# Editing a nanobody against a FeoA-like protein

The target is a ferrous iron transporter FeoA-like domain-containing protein from Eubacteriales: MYSLVDASLNTLHTIKWNICSDEKMSLLEKLGLVQGAKVSVIASYFGNVIVSVNGKRIAIEKDTAERVKV

The starting binder is a 125-residue nanobody: EVQLVESGGGVVQPGGSLRLSCAASGFTISRNNMYWYRQAAGIERELIASITASGSTDYVDSVKGRFTISRDNSENTMYLQMNSLRAEDTGLYYCAKFRSTGGIIVLDRGPNYYWGQGTLVTVSS

Predicted complex (target, then binder):
């Protein structure tokens, strides 16, 4: 288990869980970044990631990305 | 309203130093991840440095060891100390903040960052 920050590029990952604040948790849920969801990391730099989920490209800053486990 | 104002740019000889400032309003710098970009003529903006809300910093290899990002939370201001400047450091320097709540943005919807106007750094002999 590792965070989105460390996830391999251009491969499919399954979200195991996240430890974000209630505000971030609600936003992640609305975007489909929930336990069991499939996500692909398209790019990573300075710990920030760009992911593809549900046909959308989402940028996630390092401190949020490191709290999403795959 | 979020505003970012860069200052401190100027003309300096190779090997010289400059300190850039990024004054922020409309949000608290210490609660946000902050970034420095630069843009040389004819090329896209390049991310060069970051500082997270927790104070963790990162740099591209070309500036590592020469540039230091910092912030003064009481002044709501971020800084970039640039030492050992080289001709290739010439460009327009911008500070930036992610344009979303919680550090998450859907990229198919408008601008991703708030930007300042930039401050010009010229390194020439």
């Amino acid at each position: 288990m590792y965070s989105l920050v460390d996830a391999s590029l251009n491969t499919l990952h399954t979200i195991k869980w996240n430890i974000c604040s209630d505000e971030k948790m609600s936003l992640l849920e609305k975007l489909g970044l929930v336990q069991g969801a499939k996500v692909s990391v398209i790019a990573s730099y300075f710990g920030n990631v760009i992911v593809s989920v549900n046909g959308k490209r989402i940028a996630i800053e390092k401190d949020t990305a490191e709290r999403v486990k795959v | 309203e979020v505003q970012l104002v860069e200052s401190g740019g100027g003309v300096v000889q190779p090997g010289g130093s400059l300190r850039l400032s990024c004054a922020a309003s409309g949000f608290t710098i210490s609660r946000n991840n902050m970034y420095w970009y630069r843009q040389a003529a004819g090329i896209e903006r390049e991310l060069i440095a970051s500082i997270t809300a927790s104070g963790s910093t990162d740099y591209v290899d070309s500036v590592k060891g020469r540039f230091t990002i910092s912030r003064d939370n009481s002044e709501n201001t971020m800084y970039l100390q640039m030492n050992s400047l080289r001709a290739e450091d010439t460009g327009l320097y911008y500070c930036a903040k992610f344009r979303s709540t919680g550090g998450i943005i859907v990229l198919d919807r408008g601008p991703n960052y708030y930007w300042g106007q930039g401050t010009l750094v010229t390194v020439s002999s």

The target site includes a helical patch around Leu27, Leu28 and Leu31, a strand running from Arg57 to Ile60, the charged stretch Glu61, Lys62 and Asp63, and the aromatic pair Tyr45 and Phe46. Numbering runs sequentially along each chain rather than following an antibody scheme, and CDR1 to CDR3 are the binder's variable loops. All structures and binding changes here are computed, not measured.

## Round 1: Ser50→Lys/Val106→Glu

Binder Ser50, in CDR2, rests against target Phe46, and Val106, in CDR3, against target Leu31. Would Ser50→Lys/Val106→Glu tighten or loosen the grip on the target?

Loosen it, the model predicts, so the starting design stays. No reliable bound arrangement emerges. Both edits put a charge beside a hydrophobic residue, which may be costly, but their effects cannot be separated.

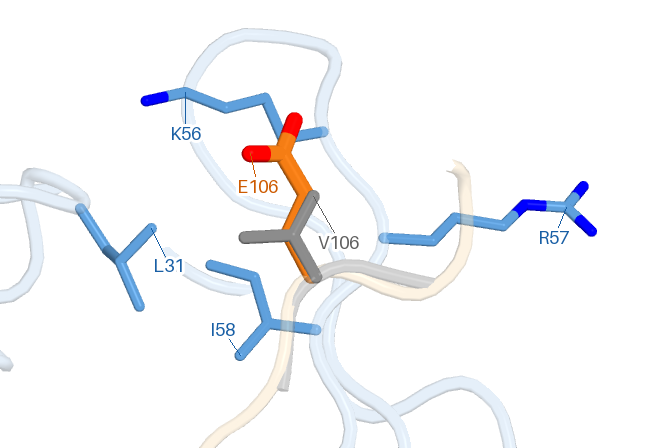
Val106→Glu is shown with the old side chain in gray, the new one in orange, and target Leu31, Lys56, Arg57 and Ile58 in blue. Dashes in these pictures mark polar contacts in a single prediction; the text goes by what most predictions agree on, which may be fewer bonds.

## Round 2: Ile104→Met

In CDR3, Ile104 lies against target Leu27, Leu28 and Thr64. Does Ile104→Met disrupt the binder's association with the target?

No, predicted association is promoted, and this becomes the best design so far. Methionine keeps those partners and adds target Leu31 and Ile60, probably because its longer, unbranched chain reaches further into the hydrophobic patch. That apparently outweighs losses elsewhere, including a hydrogen bond from the backbone of binder Gly102 to target Thr64.

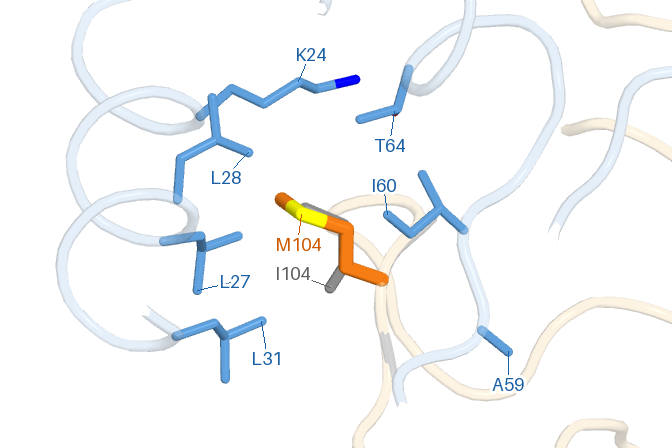
Ile104→Met is shown among target Leu27, Leu28, Leu31, Ile60 and Thr64.

## Round 3: Tyr35→Arg

Tyr35, in CDR1, forms hydrogen bonds with target Asn48 and Glu61. How does Tyr35→Arg look for binding?

Poor; modelled binding deteriorates sharply, and tyrosine stays. The variant cannot be placed on the target with confidence. Arginine could in principle pair with glutamate, so the result suggests that tyrosine's shape and reach matter more than an opposite charge.

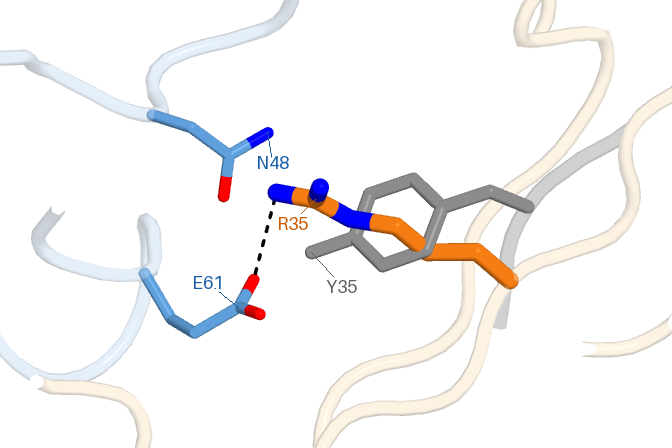
Tyr35→Arg appears beside target Asn48 and Glu61.

## Round 4: Asn33→Thr/Met104→Ile

Asn33, in CDR1, touches target Glu61, while binder Met104 sits in the target's leucine patch. True or false: the Asn33→Thr/Met104→Ile variant would outperform the best design so far in binding the target?

False, it is predicted to underperform badly, and neither edit is kept. There is no dependable structure to inspect. Isoleucine has already ranked below methionine at 104, but the larger gap here hints that branched threonine also suits position 33 poorly.

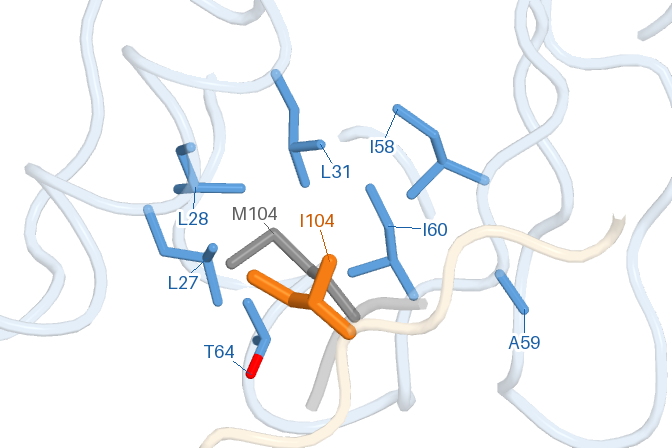
Met104→Ile is drawn with target Leu27, Leu28, Leu31, Ile60 and Thr64.

## Round 5: Gly102→Leu

Gly102, in CDR3, only grazes target Lys24, Leu27 and Thr64. Does the Gly102→Leu variant enhance binding to the target?

Yes, it enhances computed binding, and the edit is carried forward. Leucine settles against target Glu23, Lys24 and Leu27, while binder Met104 trades target Thr64 for Lys24. The new side chain probably covers helix surface that glycine leaves open; even charged residues offer carbon atoms to pack against.

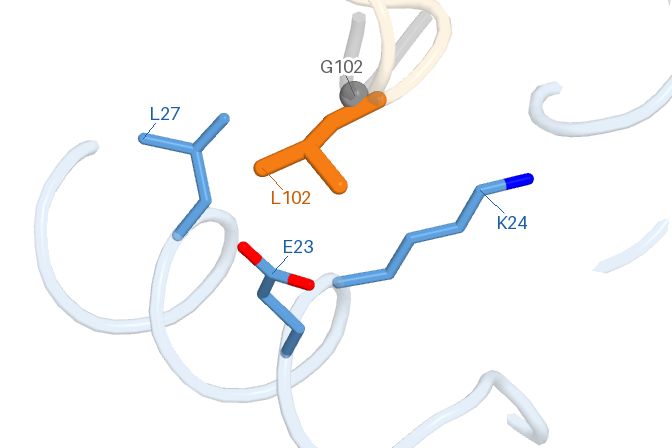
Gly102→Leu is shown next to target Glu23, Lys24 and Leu27.

## Round 6: Tyr35→Asn

Binder Tyr35 still bonds to target Asn48 and Glu61. What's Tyr35→Asn likely to do to binding?

Likely diminish it greatly, according to the model, so the edit is dropped. Asparagine makes no consistent contact with the target. Although it can form hydrogen bonds, it seems too short to reach tyrosine's partners.

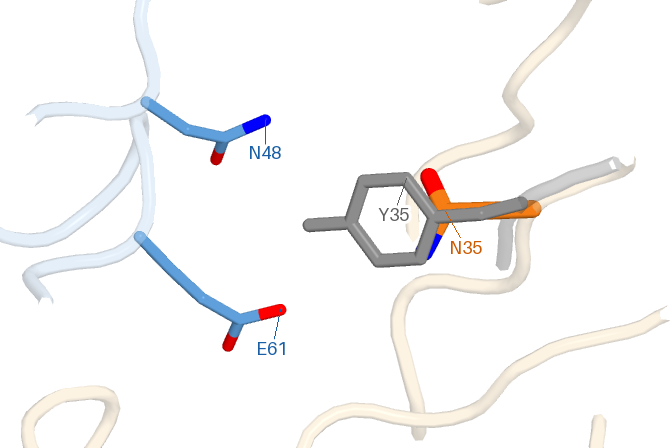
Tyr35→Asn is drawn with target Asn48 and Glu61.

## Round 7: Tyr35→Arg/Tyr113→Trp

Binder Tyr35 links to target Asn48 and Glu61, whereas Tyr113, in CDR3, has no regular target partner. Would Tyr35→Arg/Tyr113→Trp tighten or loosen the grip?

Loosen it considerably, by prediction, and both tyrosines stay. The binder's placement becomes uncertain. Arg35 alone causes a large drop in round 3 and could account for this one, leaving the effect of tryptophan unknown.

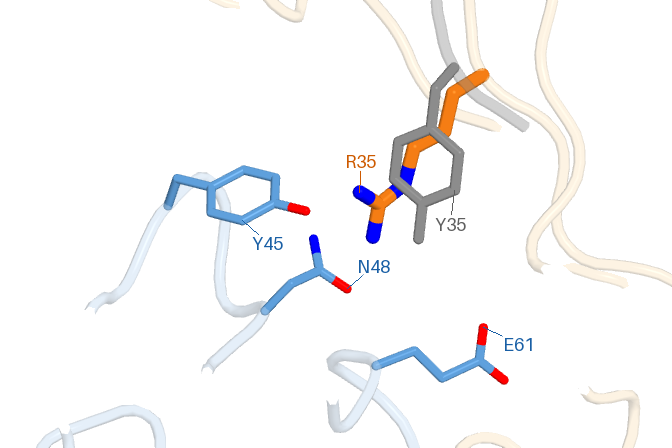
Tyr35→Arg appears with target Tyr45, Asn48 and Glu61.

## Round 8: Phe98→Leu

Phe98, in CDR3, leans on target Ala59 and Glu61. Does Phe98→Leu disrupt association with the target?

No, association is promoted in the model, and Leu98 joins the best design so far. Leucine touches only target Glu61, while binder Ser56 gains a hydrogen bond to target Lys62. The smaller side chain may let neighboring parts of the binder seat better, even as its own contact shrinks.

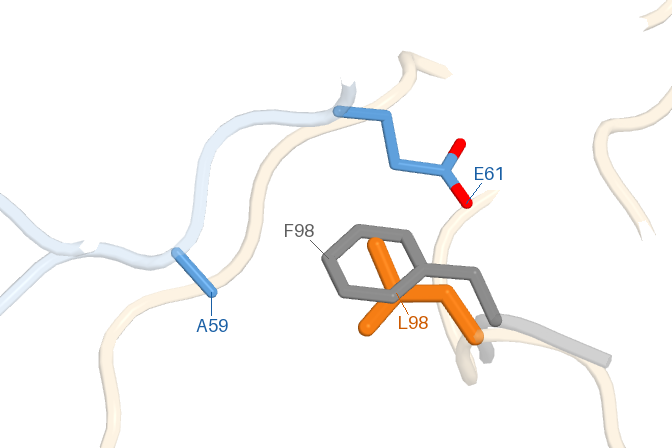
Phe98→Leu is shown beside target Ala59 and Glu61.

## Round 9: Asp58→Tyr

Asp58, in CDR2, touches target Phe46 and now forms a salt bridge with target Lys62. How does Asp58→Tyr look for binding?

Poor; expected binding deteriorates steeply, so aspartate remains. The modelled complex is unreliable. Tyrosine cannot supply the negative charge for the salt bridge, and its ring may crowd target Phe46.

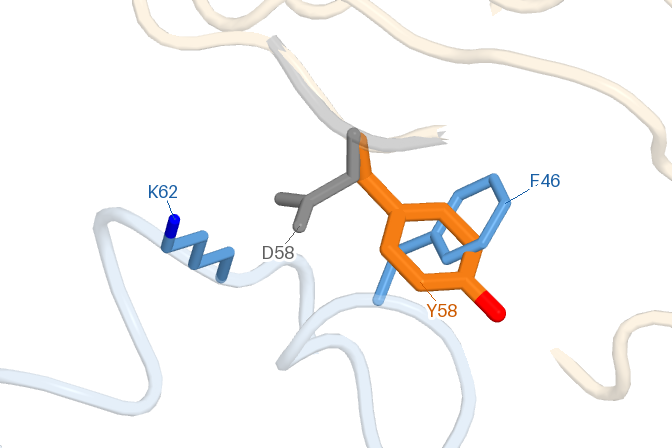
Asp58→Tyr, laid onto the earlier design's pose, is shown with target Phe46 and Lys62.

## Round 10: Asn33→Asp

Binder Asn33 sits against target Glu61. True or false: the Asn33→Asp variant would bind better than the best design so far?

False, it is predicted to fall far short and is set aside. No convincing bound structure emerges. Aspartate is nearly the same shape as asparagine, so repulsion from target Glu61 and nearby Asp63 is a plausible cause.

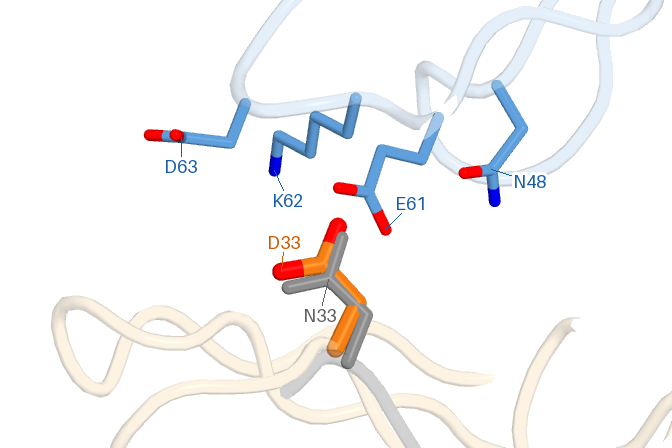
Asn33→Asp is drawn among target Asn48, Glu61, Lys62 and Asp63.

## Round 11: Ser50→Ile

Binder Ser50 lies against target Phe46. Does the Ser50→Ile variant enhance binding?

No, it greatly reduces predicted binding, and serine stays. Isoleucine merely brushes target Phe46 and Asn48, and the losses elsewhere include the links from binder Ser56 and Asp58 to target Lys62. Extra bulk may push CDR2 out of position, which would also fit the result with lysine in round 1.

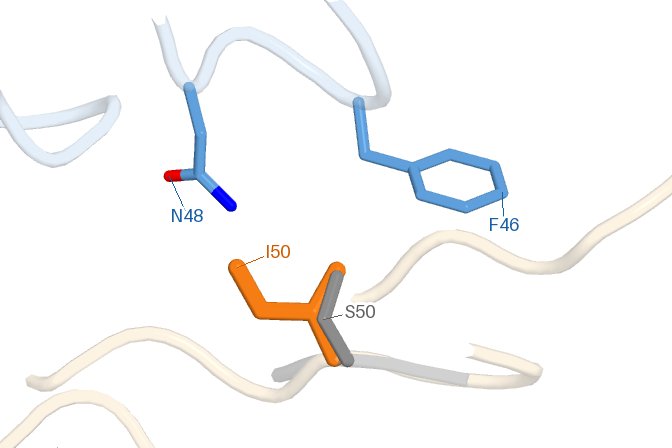
Ser50→Ile appears next to target Phe46 and Asn48.

## Round 12: Ile105→Leu/Arg109→Gly

In CDR3, Ile105 makes a backbone-to-backbone hydrogen bond with target Ala59, and Arg109 has no lasting target contact. What's Ile105→Leu/Arg109→Gly likely to do to binding?

Likely enhance it, the model says, and both edits are kept. Leu105 preserves the backbone bond, and Gly109 gains no steady partner. Elsewhere, binder Thr52 meets target Lys62, binder Ser100 hydrogen-bonds to target Glu61, and binder Thr101 meets target Leu27, while binder Met104 and Val106 lose some packing. The loop may be settling differently, but neither edit can take the credit alone.

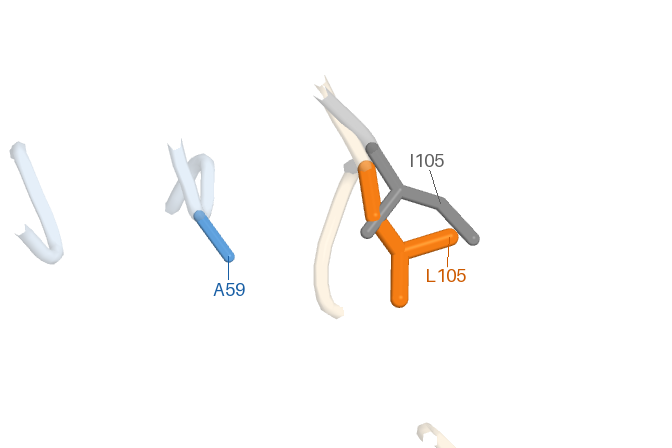
Ile105→Leu is shown with target Ala59.

## Round 13: Thr52→Ile/Gly103→Tyr

Thr52, in CDR2, touches target Lys62 and Asp63, and Gly103, in CDR3, bonds backbone to backbone with target Glu61. Would Thr52→Ile/Gly103→Tyr tighten or loosen the grip?

Loosen it markedly, in the computed ranking, so neither edit is kept. With no trustworthy structure, the cause is open. Isoleucine removes a hydroxyl beside charged residues, and tyrosine may distort a backbone shape that glycine permits.

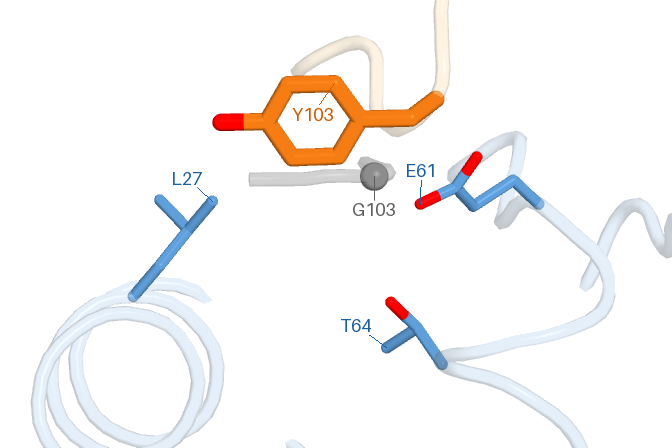
Gly103→Tyr is drawn with target Leu27, Glu61 and Thr64.

## Round 14: Asn33→Lys

Binder Asn33 touches target Glu61 and, at this stage, hydrogen-bonds to target Asp63. Does Asn33→Lys disrupt association with the target?

Yes, predicted association is severely disrupted, and asparagine stays. The model finds no clear placement despite lysine's complementary charge. Together with the threonine and aspartate variants, this suggests a position suited to a compact, neutral amide.

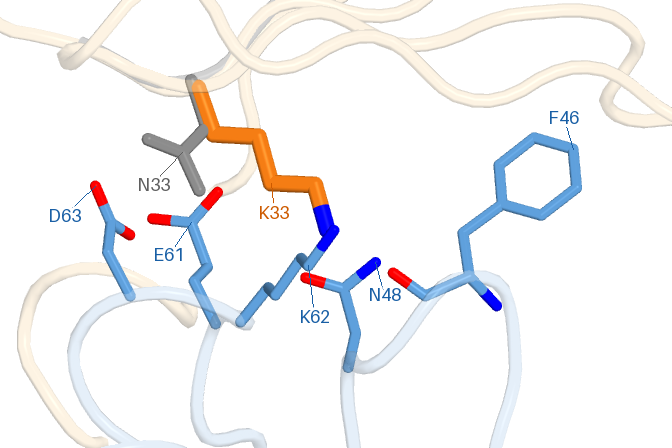
Asn33→Lys, overlaid on the earlier design's pose, appears with target Phe46, Asn48, Glu61, Lys62 and Asp63.

## Round 15: Tyr35→Ser/Tyr59→Arg

Binder Tyr35 bonds to target Asn48 and Glu61, while Tyr59, in CDR2, only skims target Phe46. How does Tyr35→Ser/Tyr59→Arg look for binding?

Poor; computed binding deteriorates heavily, and the pair is dropped. The new contacts are too uncertain to read. Serine has a hydroxyl but probably lacks the reach to replace tyrosine, although Arg59 may also contribute.

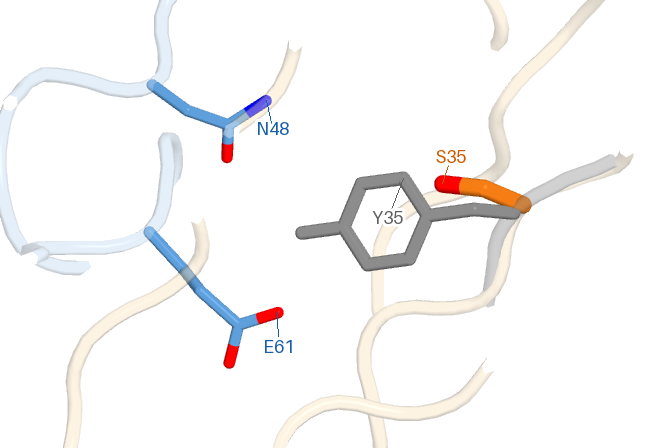
Tyr35→Ser, placed on the earlier design's pose, is shown with target Asn48 and Glu61.

## Round 16: Gly103→Arg/Leu107→Trp

Binder Gly103 pairs with the backbone of target Glu61. Leu107, also in CDR3, pairs with that of target Arg57 and nestles against target Ile50, Arg57 and Ala59. True or false: Gly103→Arg/Leu107→Trp would outperform the best design so far?

False, it is expected to bind far less well, and neither edit is adopted. No dependable complex is predicted. Either bulky replacement could disturb the pairing of CDR3 with the target's backbone.

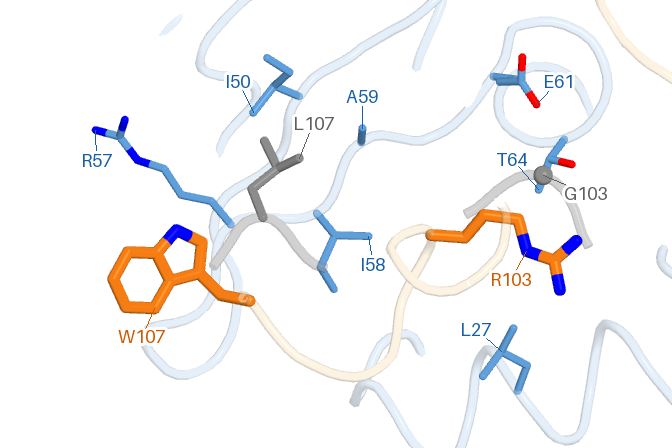
Gly103→Arg/Leu107→Trp, laid onto the earlier design's pose, is drawn with target Leu27, Ile50, Arg57, Ala59, Glu61 and Thr64.

## Which design ranks highest?

The variant from round 12 does, with a confidently modelled interface and far better predicted binding than the start. It carries Phe98→Leu/Gly102→Leu/Ile104→Met/Ile105→Leu/Arg109→Gly.

Its sequence is: EVQLVESGGGVVQPGGSLRLSCAASGFTISRNNMYWYRQAAGIERELIASITASGSTDYVDSVKGRFTISRDNSENTMYLQMNSLRAEDTGLYYCAKLRSTLGMLVLDGGPNYYWGQGTLVTVSS

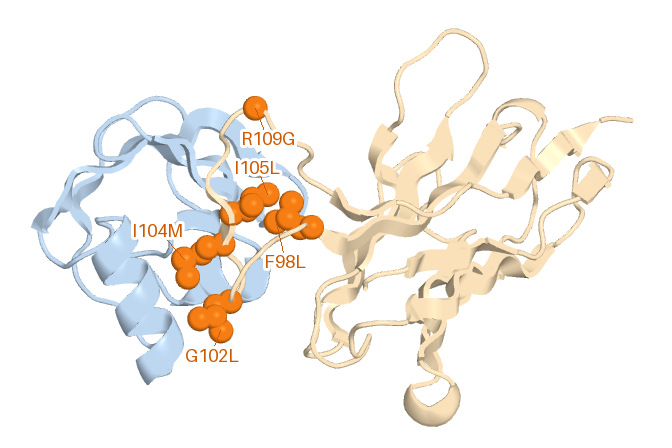
The whole complex shows the target in pale blue, the binder in pale orange, and side chains that differ from the start as orange spheres.

## What does this target want from a binder?

The predictions favor a CDR3 that covers the target's helical patch with hydrophobic side chains, namely Leu102 and flexible Met104. Binder Gly103, Leu105 and Leu107 hold backbone hydrogen bonds to target Glu61, Ala59 and Arg57. Leucine is preferred to phenylalanine at binder position 98, and Leu105 and Gly109 are supported only as a pair.

Around the target's charged stretch, the predictions favor precise polar partners on the binder: a neutral amide at 33, tyrosine's long reach at 35 and a negative charge at 58. Binder position 50, against target Phe46, does best small. The changes to avoid are a charge of either sign at 33, replacing Tyr35, and added bulk at 50 or 58. Large residues at 103 or 107 and a charge at 106 also look unfavorable, though that evidence comes only from paired edits.